# Designing an antibody Fv against a DUF493 protein

Target, a DUF493 domain-containing protein from Bacteroidota: MEPSQFRDLLNENNAWPSVYMFKFICPSDASTIAEVKGLFQGEISDLVMRDSSNGNYVSITIKTRVHDAGEVITYYEKASHIKGLMAL

Starting Fv, with heavy (H:) and light (L:) chains each numbered sequentially: VH: QVQLQESGPGLVKPSETLSVTCTVSGGSITDREIFWGWIRQPPGKGLEWIGSINVVGYTNYNPSLKSRVTISVDTSKNQFSLKLSSVTAADTAVYYCARYPAMEEEGDKVLPSRRFDHWGQGTLVTVSS VL: DIQMTQSPSTLSASVGDSVTITCRASQSISTDLAWYQQKPGKAPKLLIYKASTLQSGVPSRFSGSGSGTEFTLTISSLQPDDFATYYCQQTDIRTTTFGQGTKLEIK

Co-folded model of the target and the binder:
């Protein structure tokens, strides 16, 4: 991920602070789902999960308040270490 | 219908940077659930994935190329671009851009249905003195 | 990286034949596999994804099967339009790889 490229895109499309929507495609196991939720430690203003039709994956949508583009980038960097997770 | 069109220089000198741009029409690149990919094919050879990007700038790169590859998006032009640095003759190929959905919705369920479902026509880039 | 190996590299067949092309993954990829058709001078065309799901507009004589490490593309009742090169692709999350291709030639 190119942080400066992403930071510029975030700043062009958002005014800070704001509620930012994170979306993930996550393996459908309890420990991985817990890792994703744990990234957001009480900062979640909305959480929606949708199961895959074959039960192997779940779509996780998390809205949280962020103060700047750097905070968004930090969430994505932390998410990148979770095995099997796709960040959208 | 979504359509993709590559544009690029045709000829690049060794050690320079190869640059190709994909213009998307008939749809928008602002959907975060869609990745936009680059694939290349040396003449007479097979397909090699280069990388992908979505509108928020999340990138995936082929590990064998990632030290030389940058993919970027320009939402105002509905375009995404590839730069490949320090090219050699081995980088001569047809360069394709393609649409890569991360998931497919089926009723109230989702599938991780990653596949390249729409392709550009390709543009040949030759690396030669 | 996950290596994708196709067999055979070249296959000769006649109109009306049924053929099977095999794709093997170096480690399990569940059903995260797609098949593409490519004709000379043209971009690849998606045929099948998730190992067995037929893309809209693709004739039903194309079918895919398999899971884990072994996958097949079967083309029943070959038509002249089916002589092309076929590629498999593993579509796993962080990287994707293509097989080396199988050229289907008219006998």
């Amino acid at each position: 991920m190119e942080p400066s490229q992403f930071r510029d895109l975030l700043n062009e499309n958002n005014a800070w602070p704001s509620v930012y929507m994170f979306k993930f495609i996550c393996p459908s196991d309890a420990s991985t789902i817990a890792e994703v939720k744990g990234l957001f430690q009480g900062e979640i203003s909305d959480l929606v999960m949708r199961d895959s039709s074959n039960g192997n994956y779940v779509s996780i949508t998390i809205k949280t308040r962020v103060h700047d583009a750097g905070e968004v980038i930090t969430y994505y960097e932390k998410a990148s270490h979770i095995k099997g997770l796709m960040a959208l | 219908q979504v359509q993709l069109q590559e544009s690029g220089p045709g000829l690049v000198k060794p050690s320079e940077t190869l640059s190709v741009t994909c213009t998307v029409s008939g749809g928008s690149i602002t959907d975060r659930e869609i990745f936009w990919g680059w694939i290349r094919q040396p003449p007479g050879k097979g397909l090699e994935w280069i990388g992908s990007i979505n509108v928020v700038g999340y990138t995936n790169y082929n590990p064998s190329l990632k030290s030389r590859v940058t993919i970027s998006v320009d939402t105002s032009k509905n375009q995404f671009s590839l730069k490949l640095s320090s090219v050699t003759a081995a980088d001569t190929a047809v360069y394709y851009c393609a649409r890569y959905p991360a998931m497919e919705e089926e009723g109230d369920k989702v599938l991780p249905s990653r596949r390249f479902d729409h392709w550009g026509q390709g543009t040949l880039v030759t690396v030669s003195s | 990286d996950i290596q994708m190996t196709q067999s055979p590299s070249t296959l000769s067949a006649s109109v009306g034949d049924s053929v099977t092309i095999t794709c093997r993954a170096s480690q399990s990829i569940s059903t995260d596999l797609a098949w593409y058709q490519q004709k000379p001078g043209k971009a690849p065309k998606l045929l099948i994804y998730k190992a067995s799901t037929l893309q809209s507009g693709v004739p039903s004589r194309f079918s895919g099967s398999g899971s884990g490490t072994e996958f097949t593309l079967t083309i029943s009742s070959l038509q002249p339009d089916d002589f092309a090169t076929y590629y498999c692709q593993q579509t796993d999350i962080r990287t994707t790889t293509f097989g080396q291709g199988t050229k289907l030639e008219i006998k």

All structures and binding effects here are computed, not measured, and may be mistaken.

## Candidate 1

The substitution is D to N at position L:32, in CDR-L1, where the aspartate grazes target Y57. It is predicted to destabilize the complex, so the starting design remains the incumbent. The variant cannot be placed reliably on the target. The negative charge may matter, but no contacts are available to show how.

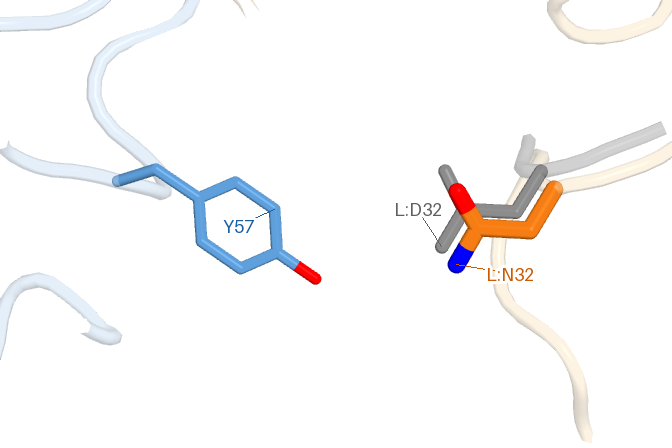
D to N at L:32 beside target Y57, with the old side chain gray, the new one orange and the target blue. Each close-up shows one of several predicted models, with close polar atoms joined by dashes; the text counts only contacts that most of the models share.

## Candidate 2

This candidate combines R to M at position H:32 with Y to R at position H:61. In CDR-H1, H:R32 hydrogen-bonds to the backbone of target M21 and rests against target L88, while H:Y61, in CDR-H2, has no lasting target contact.

The pair is expected to give a much weaker binder and is dropped. Its pose is uncertain. Methionine cannot donate arginine's hydrogen bond, a plausible cost, but either substitution could be responsible.

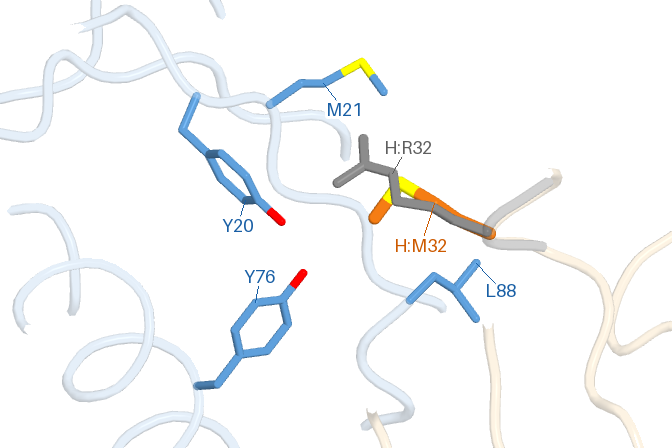
R to M at H:32, superimposed on the earlier pose, with target Y20, M21, Y76 and L88.

## Candidate 3

E to L at position H:33 accompanies L to P at position H:111. The CDR-H1 glutamate forms a salt bridge with target K23, and the CDR-H3 leucine lies against target S53.

The modelled interface improves greatly, making this the incumbent. H:L33 has no persistent contact, and H:P111 only brushes target S52. Elsewhere, H:V56 reaches target A87 and the backbones of framework H:V73 and H:T75 hydrogen-bond to target Q5, while H:E105 loses its salt bridge to target R50. Proline may restrain the loop and the Fv may settle differently, but neither substitution can be credited alone.

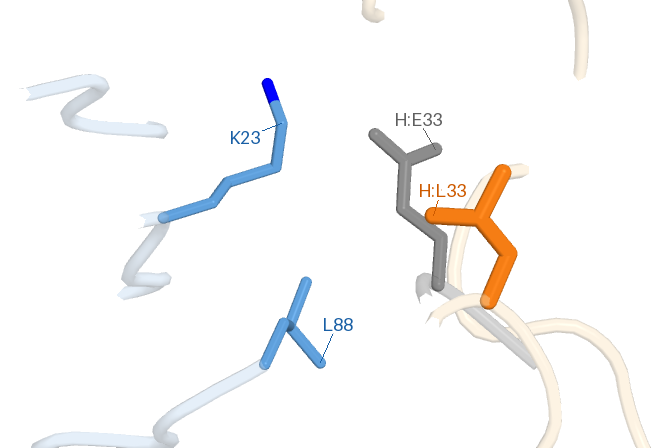
E to L at H:33, with target K23 and L88.

## Candidate 4

Both substitutions fall in CDR-H1: T to I at position H:30 and R to K at position H:32. H:T30 touches target L9, and H:R32 now hydrogen-bonds to target Y76 and the backbones of target M21 and L88.

Together they are predicted to destabilize the complex severely, and the incumbent stays. H:I30 still meets target L9. H:K32 touches target L88 but keeps only the hydrogen bond to M21. Lysine probably cannot bridge several acceptors as arginine's broad guanidinium does, although its effect is not isolated.

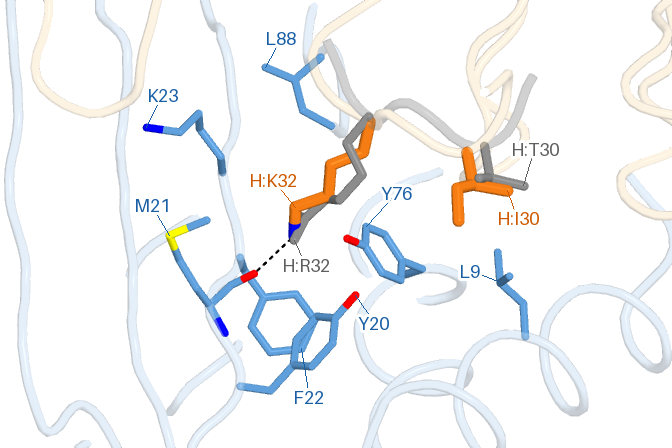
R to K at H:32 and T to I at H:30, with target L9, Y20, M21, F22, K23, Y76 and L88.

## Candidate 5

P to V at position H:112 replaces a CDR-H3 residue without a consistent target contact in the incumbent. The result is expected to be a stronger binder and is carried forward. H:V112 skims target S52 and Y57, and L:R94 gains contact with Y57, while H:V55 leaves target M1 and H:V110 leaves target I25. With so little direct contact, the benefit may come from freeing the backbone from proline's ring.

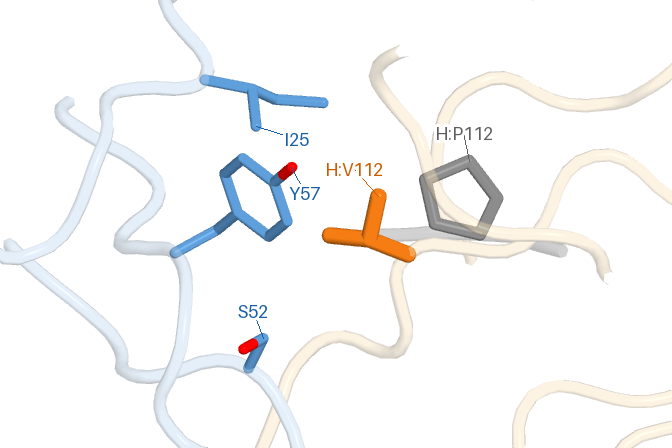
P to V at H:112, with target I25, S52 and Y57.

## Candidate 6

Also in CDR-H3, R to M at position H:114 changes a side chain that lightly touches target M86. This is predicted to stabilize the complex and joins the incumbent. The methionine makes no sustained target contact, but H:E105 gains a salt bridge with target K23, while H:A102 loses its contact with target L88. Removing a nearby positive charge may free the glutamate to pair with the target.

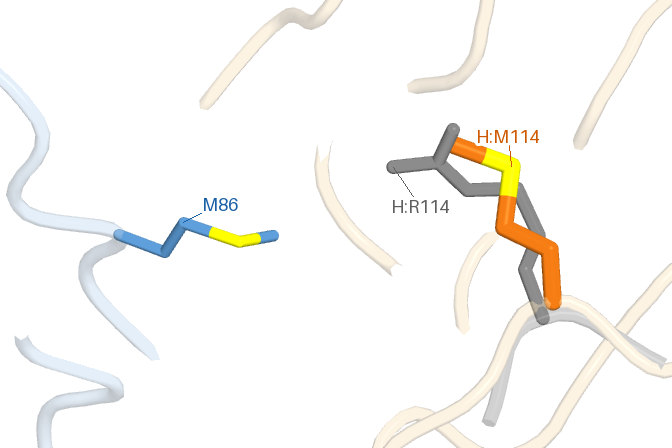
R to M at H:114, with target M86.

## Candidate 7

G to S at position H:107 comes with V to I at position H:112. The glycine backbone hydrogen-bonds to target R50, and the valine now sits against target I25 and S52.

Predicted binding is about the same, so neither is kept. Both new residues preserve those contacts, though the salt bridge from H:E105 to target K23 disappears. The extra atoms seem to find nothing new to engage.

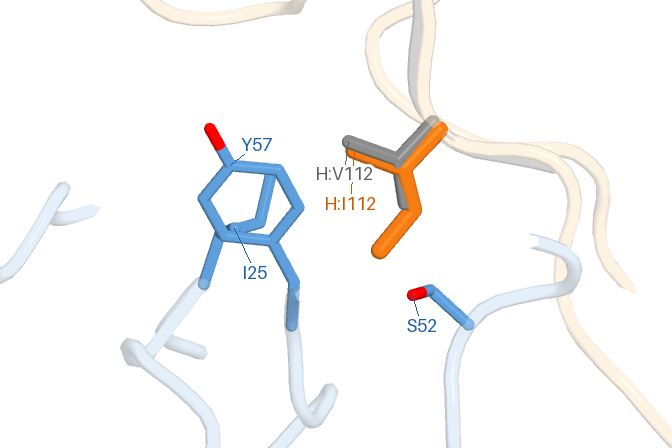
V to I at H:112, with target I25, S52 and Y57.

## Candidate 8

In CDR-H2, Y to H at position H:58 alters a ring lying against target M86. The modelled interface holds roughly level, and the incumbent stands. Histidine keeps that contact, while H:V56 loses target A87. The tyrosine hydroxyl appears dispensable.

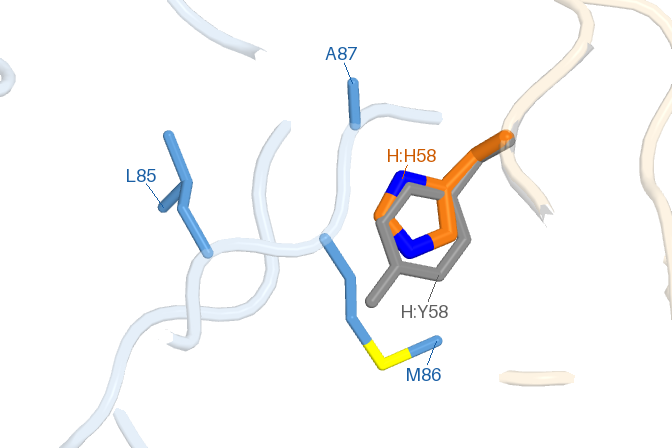
Y to H at H:58, with target L85, M86 and A87.

## Candidate 9

Y to M at position H:58 replaces the same neighbor of target M86. The complex is expected to be about as stable, and tyrosine stays. Methionine also meets M86, while H:K109 gains target S52 and H:V56 loses target A87. This contact apparently does not require an aromatic ring.

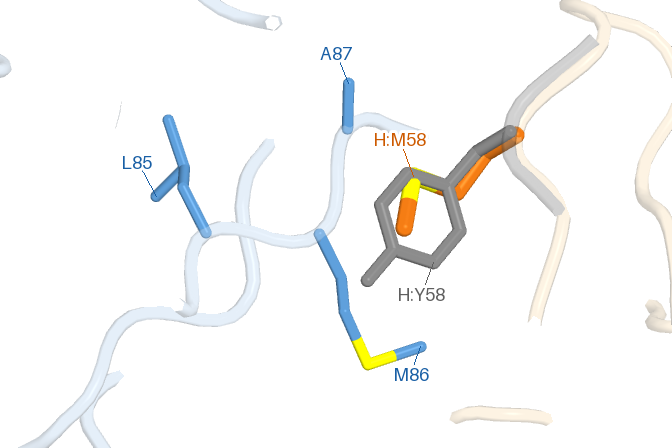
Y to M at H:58, with target L85, M86 and A87.

## Candidate 10

The substitution is I to S at position L:93, in CDR-L3, where isoleucine contacts target I25, Y57 and M86. The modelled interface deteriorates sharply, and the candidate is discarded.

Serine only grazes target Y57. H:M103 also loses target I25 and S59, and H:E105 loses its salt bridge. A small polar side chain probably leaves this hydrophobic patch poorly covered, loosening CDR-H3 as well.

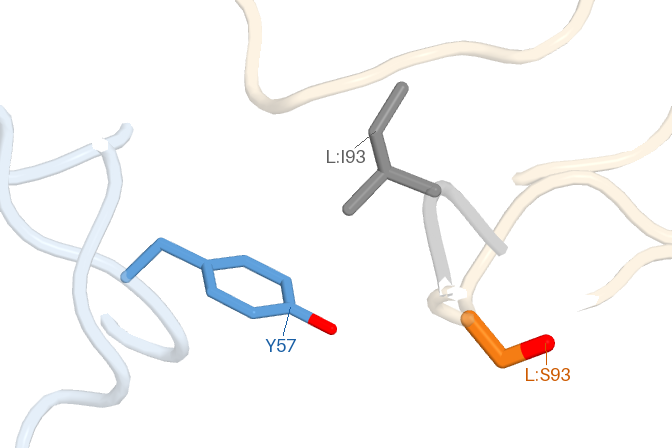
I to S at L:93, with the old binder superimposed on the new pose beside target Y57.

## Candidate 11

T to F at position H:30 enlarges the residue touching target L9. Little changes in predicted stability, so threonine remains. The ring reaches target L9 and N13, and H:D74 gains a hydrogen bond to target Q5, but H:V73 and H:T75 lose their backbone bonds to Q5. Gains and losses may cancel.

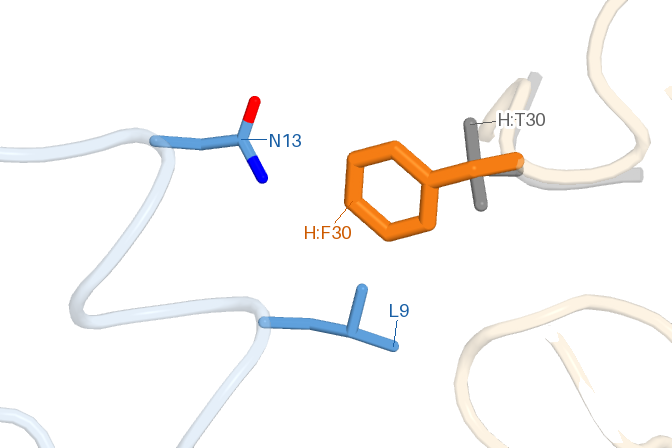
T to F at H:30, with target L9 and N13.

## Candidate 12

V to S at position H:56 changes a CDR-H2 residue set among target F6, Y76, A87 and L88. The candidate is expected to bind about as well as the incumbent, which is retained. Serine still touches target F6 and Y76 and hydrogen-bonds to the A87 backbone, while H:N54 loses its own bond there. The new bond may help offset reduced packing.

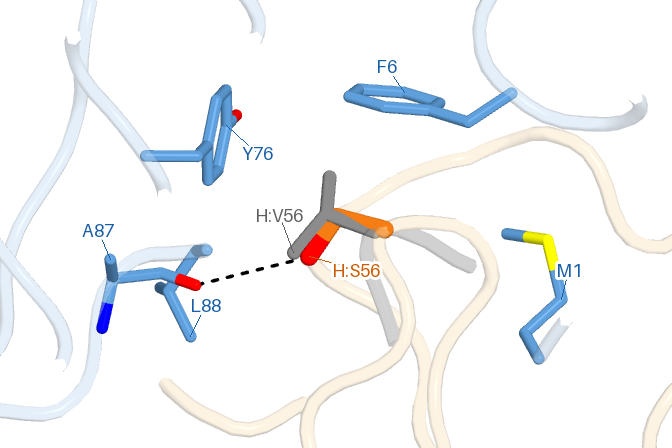
V to S at H:56, with target M1, F6, Y76, A87 and L88.

## Candidate 13

In CDR-H3, A to V at position H:102 extends a side chain just within reach of target I25 and L88. The modelled interface is comparable, and alanine stays. Valine contacts both more fully, but H:V112 loses target I25, H:M103 loses target S59 and H:V56 loses target A87. Added bulk seems merely to redistribute the packing.

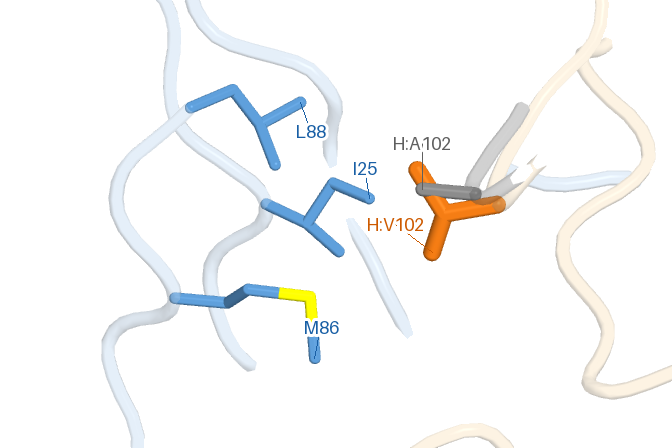
A to V at H:102, with target I25, M86 and L88.

## Candidate 14

V to K at position H:55 is paired with K to F at position H:109. The CDR-H2 valine lightly contacts target M1, F6 and L9, and the CDR-H3 lysine leans on target S53.

A much weaker binder is expected, leaving the incumbent in place. H:K55 brushes only target M1. H:F109 meets target K23 and bonds through its backbone to target S59. H:D108 gains a salt bridge to target R50, but H:V110 loses contact with R50 and H:E105 loses its bridge to K23. Charge beside a nonpolar patch, a rearranged CDR-H3, or both could be responsible.

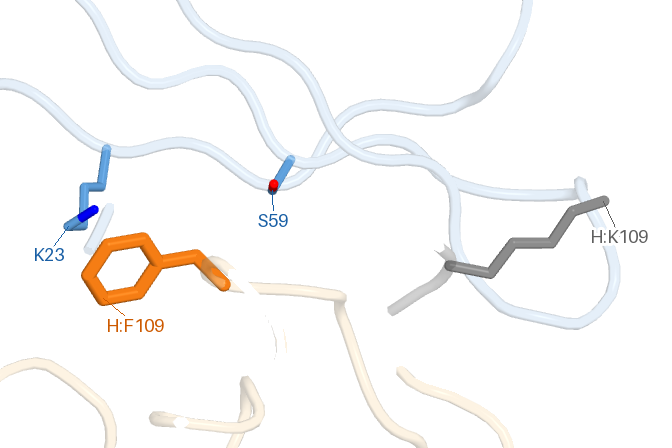
K to F at H:109, with the old binder superimposed on the new pose beside target K23 and S59.

## Candidate 15

T to Y at position H:30 revisits the threonine beside target L9. Predicted stability is essentially unchanged, and the incumbent holds. Like phenylalanine, tyrosine spans target L9 and N13. H:T75 gains contact with L9 but loses its hydrogen bonds to target Q5, suggesting another even trade.

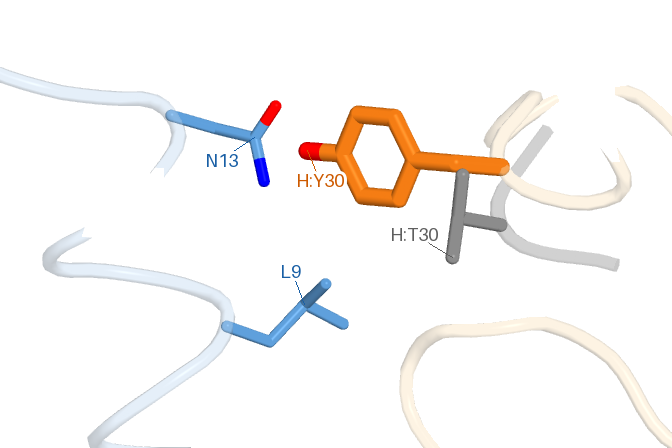
T to Y at H:30, with target L9 and N13.

## What this target wants from a binder

The best design overall is candidate 6: VH: QVQLQESGPGLVKPSETLSVTCTVSGGSITDRLIFWGWIRQPPGKGLEWIGSINVVGYTNYNPSLKSRVTISVDTSKNQFSLKLSSVTAADTAVYYCARYPAMEEEGDKVPVSMRFDHWGQGTLVTVSS VL: DIQMTQSPSTLSASVGDSVTITCRASQSISTDLAWYQQKPGKAPKLLIYKASTLQSGVPSRFSGSGSGTEFTLTISSLQPDDFATYYCQQTDIRTTTFGQGTKLEIK

It carries E to L at H:33, L to P at H:111, P to V at H:112 and R to M at H:114. Its interface is confidently modelled, and it is expected to be a much stronger binder than the start.

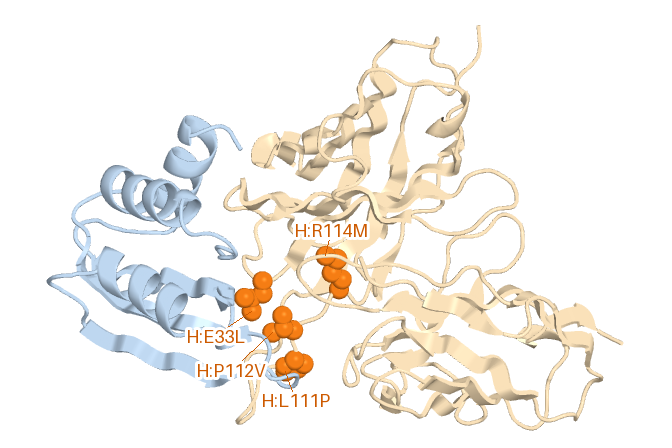
The final complex, with the target pale blue, the binder pale orange and the substituted side chains as orange spheres.

The predictions favor hydrophobic cover over target I25, Y57, M86 and L88, shared among L:I93, H:M103, H:F35 and H:V112. Around it they favor polar anchors: H:R32 bonding to target M21, Y76 and L88, H:E105 pairing with target K23, and L:D32 bonding to target N54. The backbones of H:G107 and H:V110 hold target R50, D51 and S53.

The favored substitutions make few direct contacts and probably help their neighbors engage. They are leucine at H:33 together with proline at H:111, a branched aliphatic residue at H:112, and methionine at H:114. Aromatics at H:30, serine at H:56, histidine or methionine at H:58 and valine at H:102 are tolerated without predicted gain.

The predictions argue against a small polar residue at L:93 and against asparagine at L:32. Less certainly, since these were tried only in pairs, they also disfavor replacing H:R32, placing lysine at H:55 or placing phenylalanine at H:109.